Student: The target is Glutaredoxin 1 from Sphingomonadaceae, with this sequence: MTDTPFRPRIWLLKSCPFCLKLRIALSEMAMEGRVEYIVFEKGDAAEADLRARLTQAGITPSYPAAEVAPGEYATESDDLIARYASEVGVDPETDLPLLRYYREGVFPKFLDMFQTLKDMGHDPA

The starting minibinder is: SELTAEEFEELFSSMDSEFKKKFAEELTEILEEFEKVAKGQGGRSERIVELLKEFLEEYKQAA

Tutor: Every structure and every effect on binding we discuss is predicted by computation rather than measured.

Student: What does L56F do in the binder's third helix?

Tutor: The mutant is about level with our reference, the starting design, and is not kept. Leu56 has no consistent contact with the target, and the larger Phe only grazes target Val106, probably too lightly to matter.

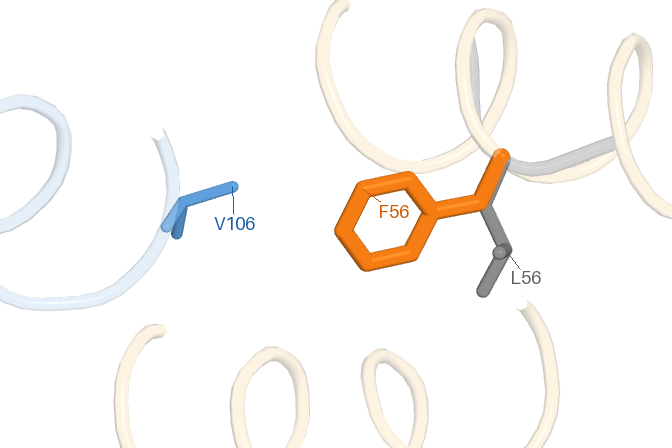
L56F beside target Val106, with the old side chain in gray, the new one in orange and target residues in blue. Only one of the repeated predictions is pictured each time, with dashes for its possible hydrogen bonds; the discussion ignores those that don't recur across predictions.

Student: And E26D, in the second helix?

Tutor: It is inferior by the score, so Glu stays. Binder Glu26 just brushes target Lys109. Asp keeps the charge but is one carbon shorter and less suited to a helix, which may be the cost. The mutant cannot be placed on the target reliably, so its contacts offer no explanation.

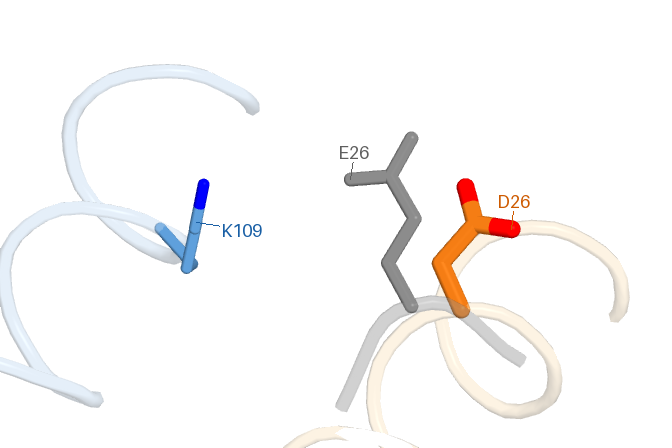
E26D with target Lys109.

Student: What about L31T, further along that helix?

Tutor: The score is essentially unchanged, and the reference stands. Neither Leu nor the smaller, more polar Thr makes lasting contact with the target, so the interface seems to ask little of this position.

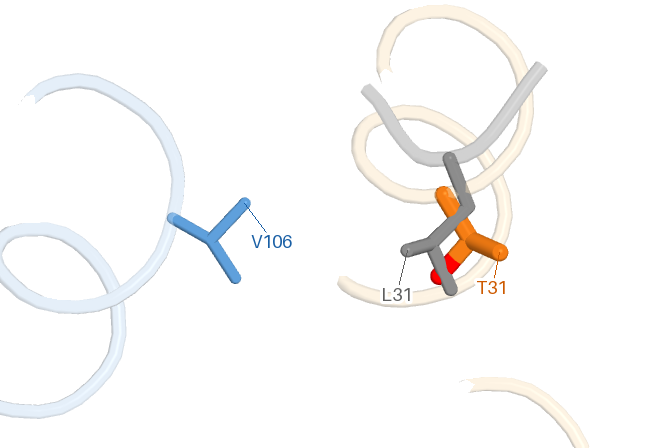
L31T with target Val106.

Student: How does L3D fare in the binder's opening loop?

Tutor: It roughly ties with the reference and is set aside. Leu3 lies against target Phe18 and Phe114, whereas the charged Asp only skims target Ser62. Meanwhile, binder Glu2 gains contact with target Glu76 and hydrogen bonds to target Ser77. The loop may simply trade hydrophobic contacts for polar ones.

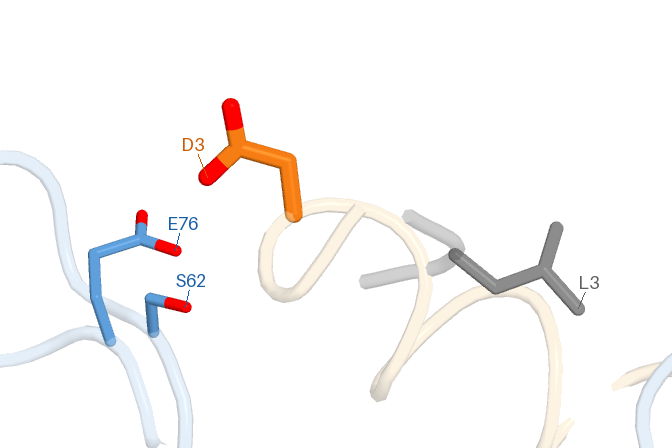
L3D with target Ser62 and Glu76, the old binder overlaid on the new pose.

Student: What happens with F19S, in the second helix?

Tutor: This swap is predicted to stabilize the complex, and the mutant becomes the reference. Phe19 rests on target Met113, Thr116 and Leu117, and Ser gives up all three. However, binder Phe34 gains target Tyr102 and Val106, and binder Ala38 meets target Leu98, although binder Glu2 loses its contact with target Phe18 and its salt bridge to target Lys21. Removing the bulky ring plausibly lets the helix settle better further along.

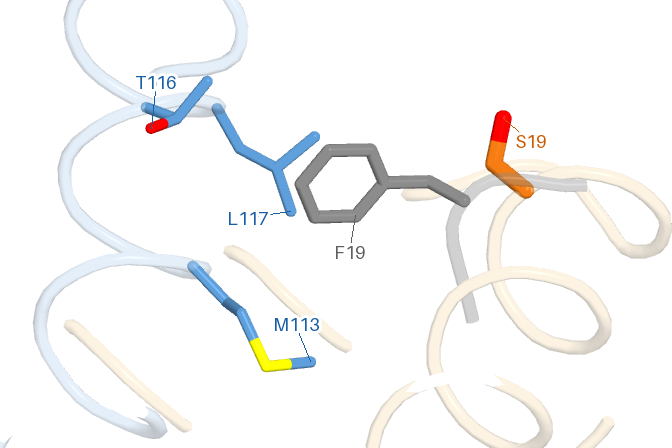
F19S with target Met113, Thr116 and Leu117.

Student: With Ser19 in place, what does L51M do in the third helix?

Tutor: The mutant is inferior by the score, and we keep Leu. Both side chains lie against target Arg23, so the local contacts don't explain the difference. Elsewhere, binder Phe34 loses target Val106, binder Glu6 loses a salt bridge to target Lys42, and binder Glu58 loses a hydrogen bond to the backbone of target Ser15. The more flexible Met may hold the binder in position less well.

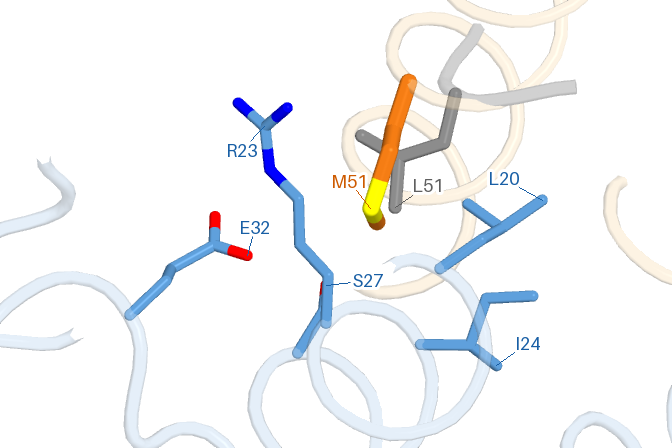
L51M with target Leu20, Arg23, Ile24, Ser27 and Glu32.

Student: What about E26R, which reverses a charge in the second helix?

Tutor: It is far superior by the score, so Arg26 joins Ser19 in the reference. In the Ser19 design, Glu26 lies against target Met113, and Arg does too. In the first helix, binder Ala5 gains target Cys16 and binder Glu9 forms a hydrogen bond to target Ser15, while binder Glu58 loses its bond to that serine's backbone.

These changes don't clearly account for so large a gain. Arg has a long chain to lay against Met113 and makes this acidic binder less negative. Either could help, and the short, acidic Asp offers neither.

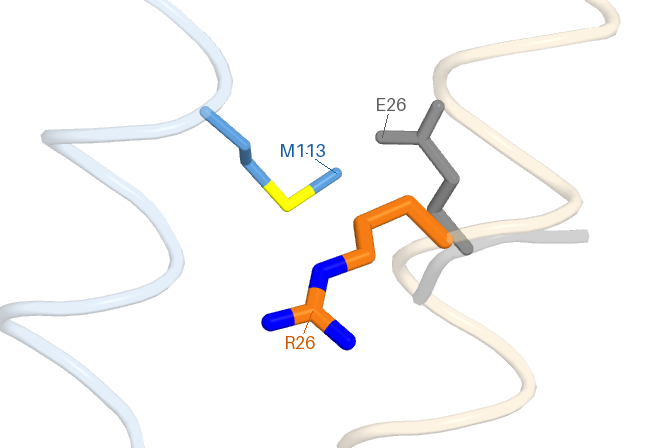
E26R with target Met113.

Student: How does E33F, in the same helix, compare?

Tutor: A large destabilization of the complex is predicted, and the swap is dropped. Glu33 only brushes target Tyr101, while Phe sits firmly against it. Pairing two aromatic rings looks attractive, but binder Ala5 shifts from target Cys16 and Tyr63 to Phe18, and binder Glu6 loses its salt bridge to target Lys42. The added ring may disturb the binder's overall placement at a cost greater than its local benefit.

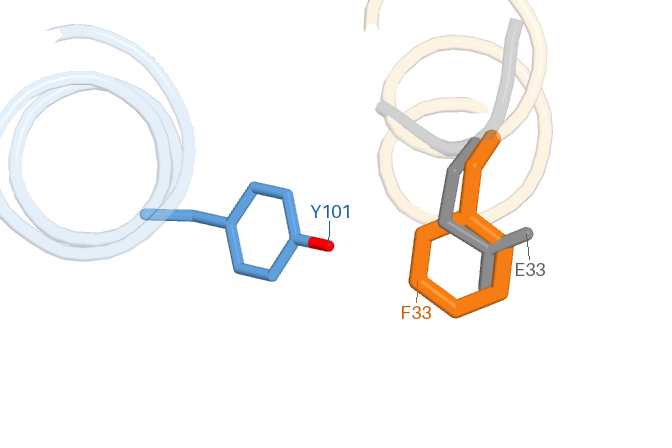
E33F with target Tyr101.

Student: And F23L, nearer the start of that helix?

Tutor: By the score it is inferior to the reference, so Phe remains. Binder Phe23 spans four hydrophobic target residues: Phe110, Met113, Phe114 and Leu117. Leu reaches only Met113 and Phe114. Binder Phe8 gains target Ser15 and Cys16, and binder Ile48 gains target Ser27, but these apparently don't replace the coverage of a broad, flat ring.

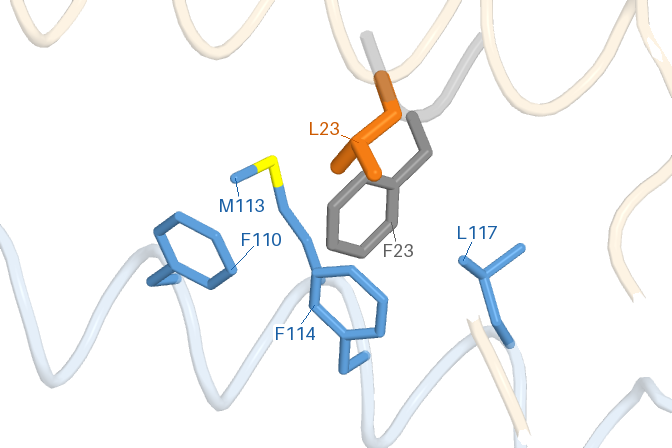
F23L with target Phe110, Met113, Phe114 and Leu117.

Student: What is the outcome of F34R, also in the second helix?

Tutor: It is predicted to destabilize the complex severely and is not carried forward. Binder Phe34 nestles among target Ile24, Leu98, Tyr101, Tyr102 and Val106. With Arg, the binding arrangement is too uncertain to read contacts from. A likely reason is that this largely nonpolar pocket cannot compensate a charged group for leaving water.

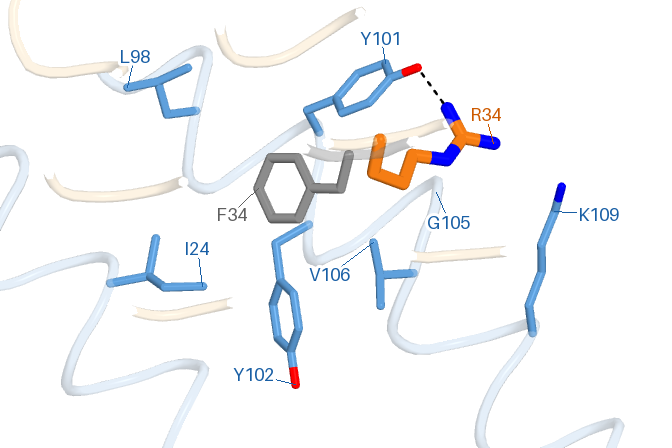
F34R with target Ile24, Leu98, Tyr101, Tyr102, Gly105, Val106 and Lys109.

Student: What about D16S, in the loop between the first two helices?

Tutor: It makes no real difference to the score, and Asp stays. Asp16 has a glancing contact with target His122, and Ser an equally light one with target Asp123. Either small polar residue seems acceptable at this edge of the interface.

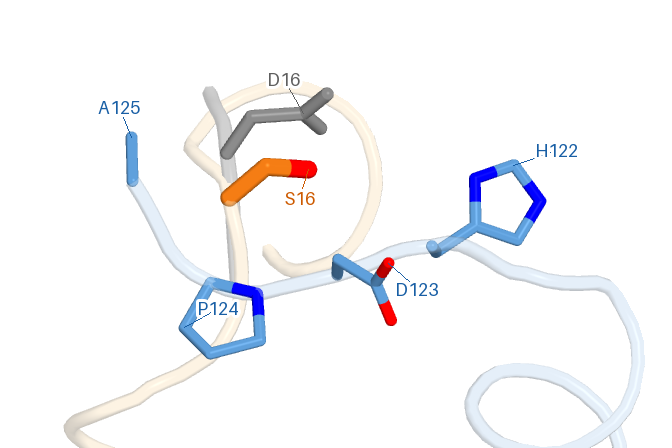
D16S with target His122, Asp123, Pro124 and Ala125.

Student: Back in the second helix, what does E33Q do?

Tutor: The mutant scores about the same as the reference and doesn't replace it. Gln grazes target Tyr101 just as Glu does. Taken with the Phe result, this suggests that the charge at binder position 33 is dispensable, while a flexible polar side chain suits it better than a bulky ring.

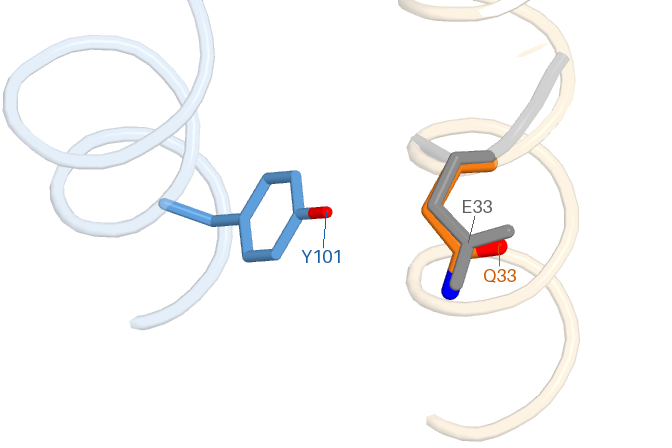
E33Q with target Tyr101.

Student: And its neighbor, with F34Y?

Tutor: This mutant is much inferior by the score, so Phe34 is retained. Tyr keeps target Ile24, Tyr101, Tyr102 and Val106, and forms a hydrogen bond to the backbone of target Leu98. Binder Glu58 also gains a salt bridge to target Lys14. But the side-chain packing with Leu98 disappears, both here and at binder Ala38.

The hydroxyl may crowd a snug pocket and cost more to bury than its hydrogen bond repays. Together with Arg, it suggests that this site wants a wholly nonpolar side chain.

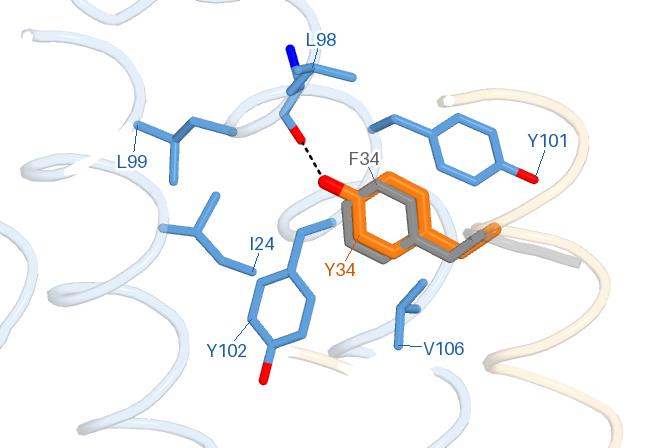
F34Y with target Ile24, Leu98, Leu99, Tyr101, Tyr102 and Val106.

Student: How does L51Y turn out in the third helix?

Tutor: The prediction is that it stabilizes the complex, and Tyr51 enters the reference. Like Leu, Tyr lies along target Arg23, but it also reaches target Glu32 and forms a hydrogen bond to it. Binder Leu52 gains target Leu20, binder Ile48 trades target Glu28 for Ser27, and binder Arg47 no longer sits close to the similarly charged Arg23.

Unlike the pocket around Phe34, this site has charged residues that can suit both a ring and a hydroxyl. Reaching Glu32 may be what sets Tyr apart from Leu and Met.

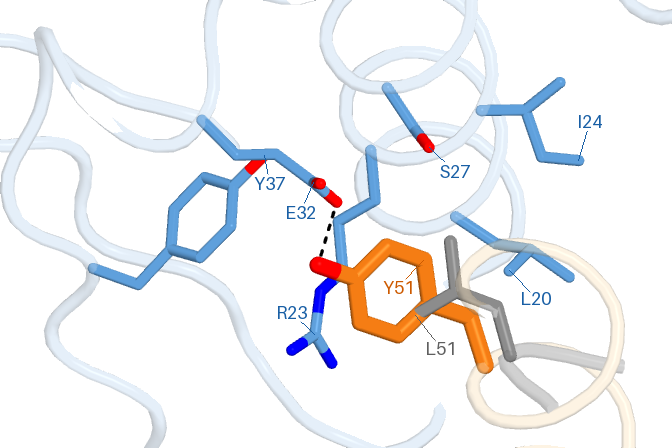
L51Y with target Leu20, Arg23, Ile24, Ser27, Glu32 and Tyr37.

Student: What does Q41R do at the end of the second helix?

Tutor: The score hardly moves, and we stay with Gln. Gln41 touches target Leu98, and the longer Arg adds target Pro97. Its charge finds no partner, and the extra contact seems to be worth little.

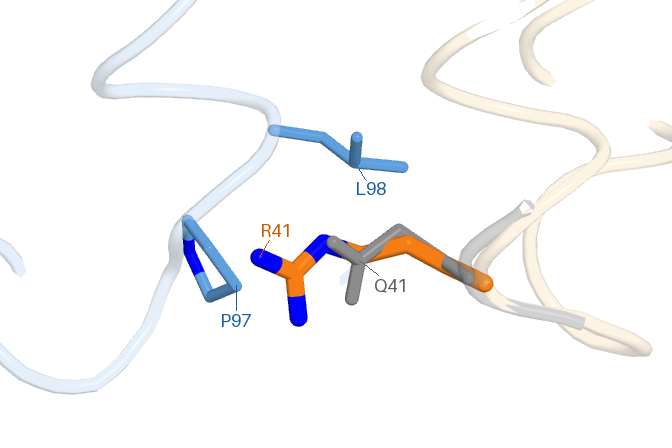
Q41R with target Pro97 and Leu98.

Student: And A5P, in the first helix?

Tutor: It is predicted to destabilize the complex, so the reference is unchanged. Binder Ala5 tucks against target Cys16 and Tyr63, whereas Pro leaves both for target Phe18. Binder Glu6 is no longer near the like-charged target Glu47, but that doesn't rescue the mutant. Proline's rigid ring may reposition the start of the helix and spoil the close fit that Ala allows.

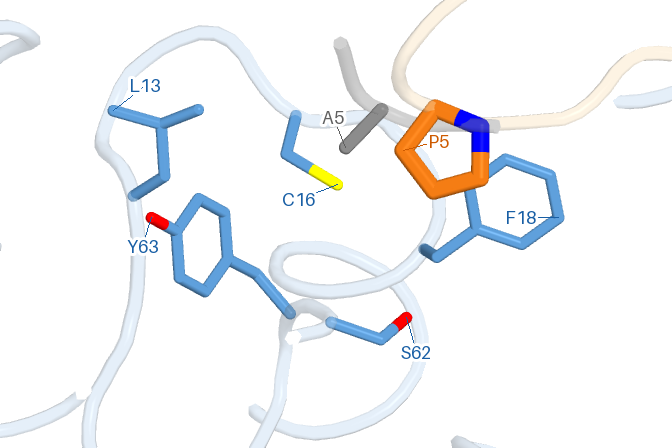
A5P with target Leu13, Cys16, Phe18, Ser62 and Tyr63.

Student: Which design is best overall?

Tutor: The one carrying F19S/E26R/L51Y. It is far superior to the starting design by the score, and its interface is predicted with confidence. Its sequence is: SELTAEEFEELFSSMDSESKKKFAERLTEILEEFEKVAKGQGGRSERIVEYLKEFLEEYKQAA

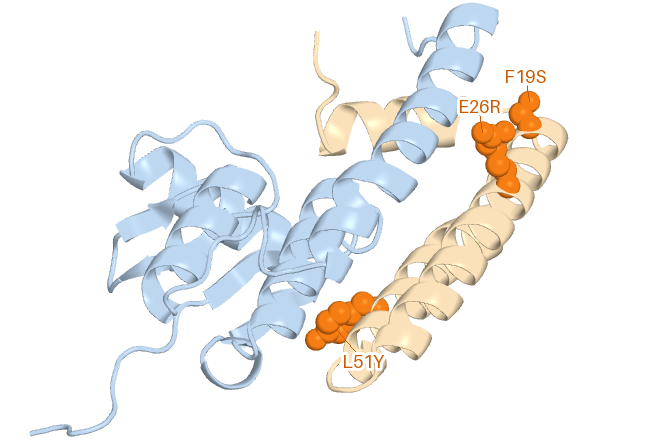
The whole final complex, with the target in pale blue, the binder in pale orange and the side chains that differ from the start as orange spheres.

Student: So what does this target want from a binder?

Tutor: The predictions favor nonpolar aromatic anchors on the second helix: Phe34 in the pocket formed by target Ile24, Leu98, Tyr101, Tyr102 and Val106, and Phe23 across target Phe110, Met113, Phe114 and Leu117. Binder Phe8, Ile48 and Phe55 also make broad contacts in the model, though no swap tests them.

Around that core, the predictions favor Tyr51 to reach target Arg23 and Glu32, a long, positive Arg26 beside target Met113, and a small Ala5 against target Cys16 and Tyr63. Position 19 does better with a small Ser than with Phe, and position 33 with polar Glu or Gln. Positions 3, 16, 31, 41 and 56 tolerate the one swap tried at each.

The predictions argue against a charge or hydroxyl at 34, a smaller side chain at 23, Asp at 26, Phe at 33, Met at 51 and Pro at 5. They favor an added contact or hydrogen bond only where it leaves the rest of the binder well seated.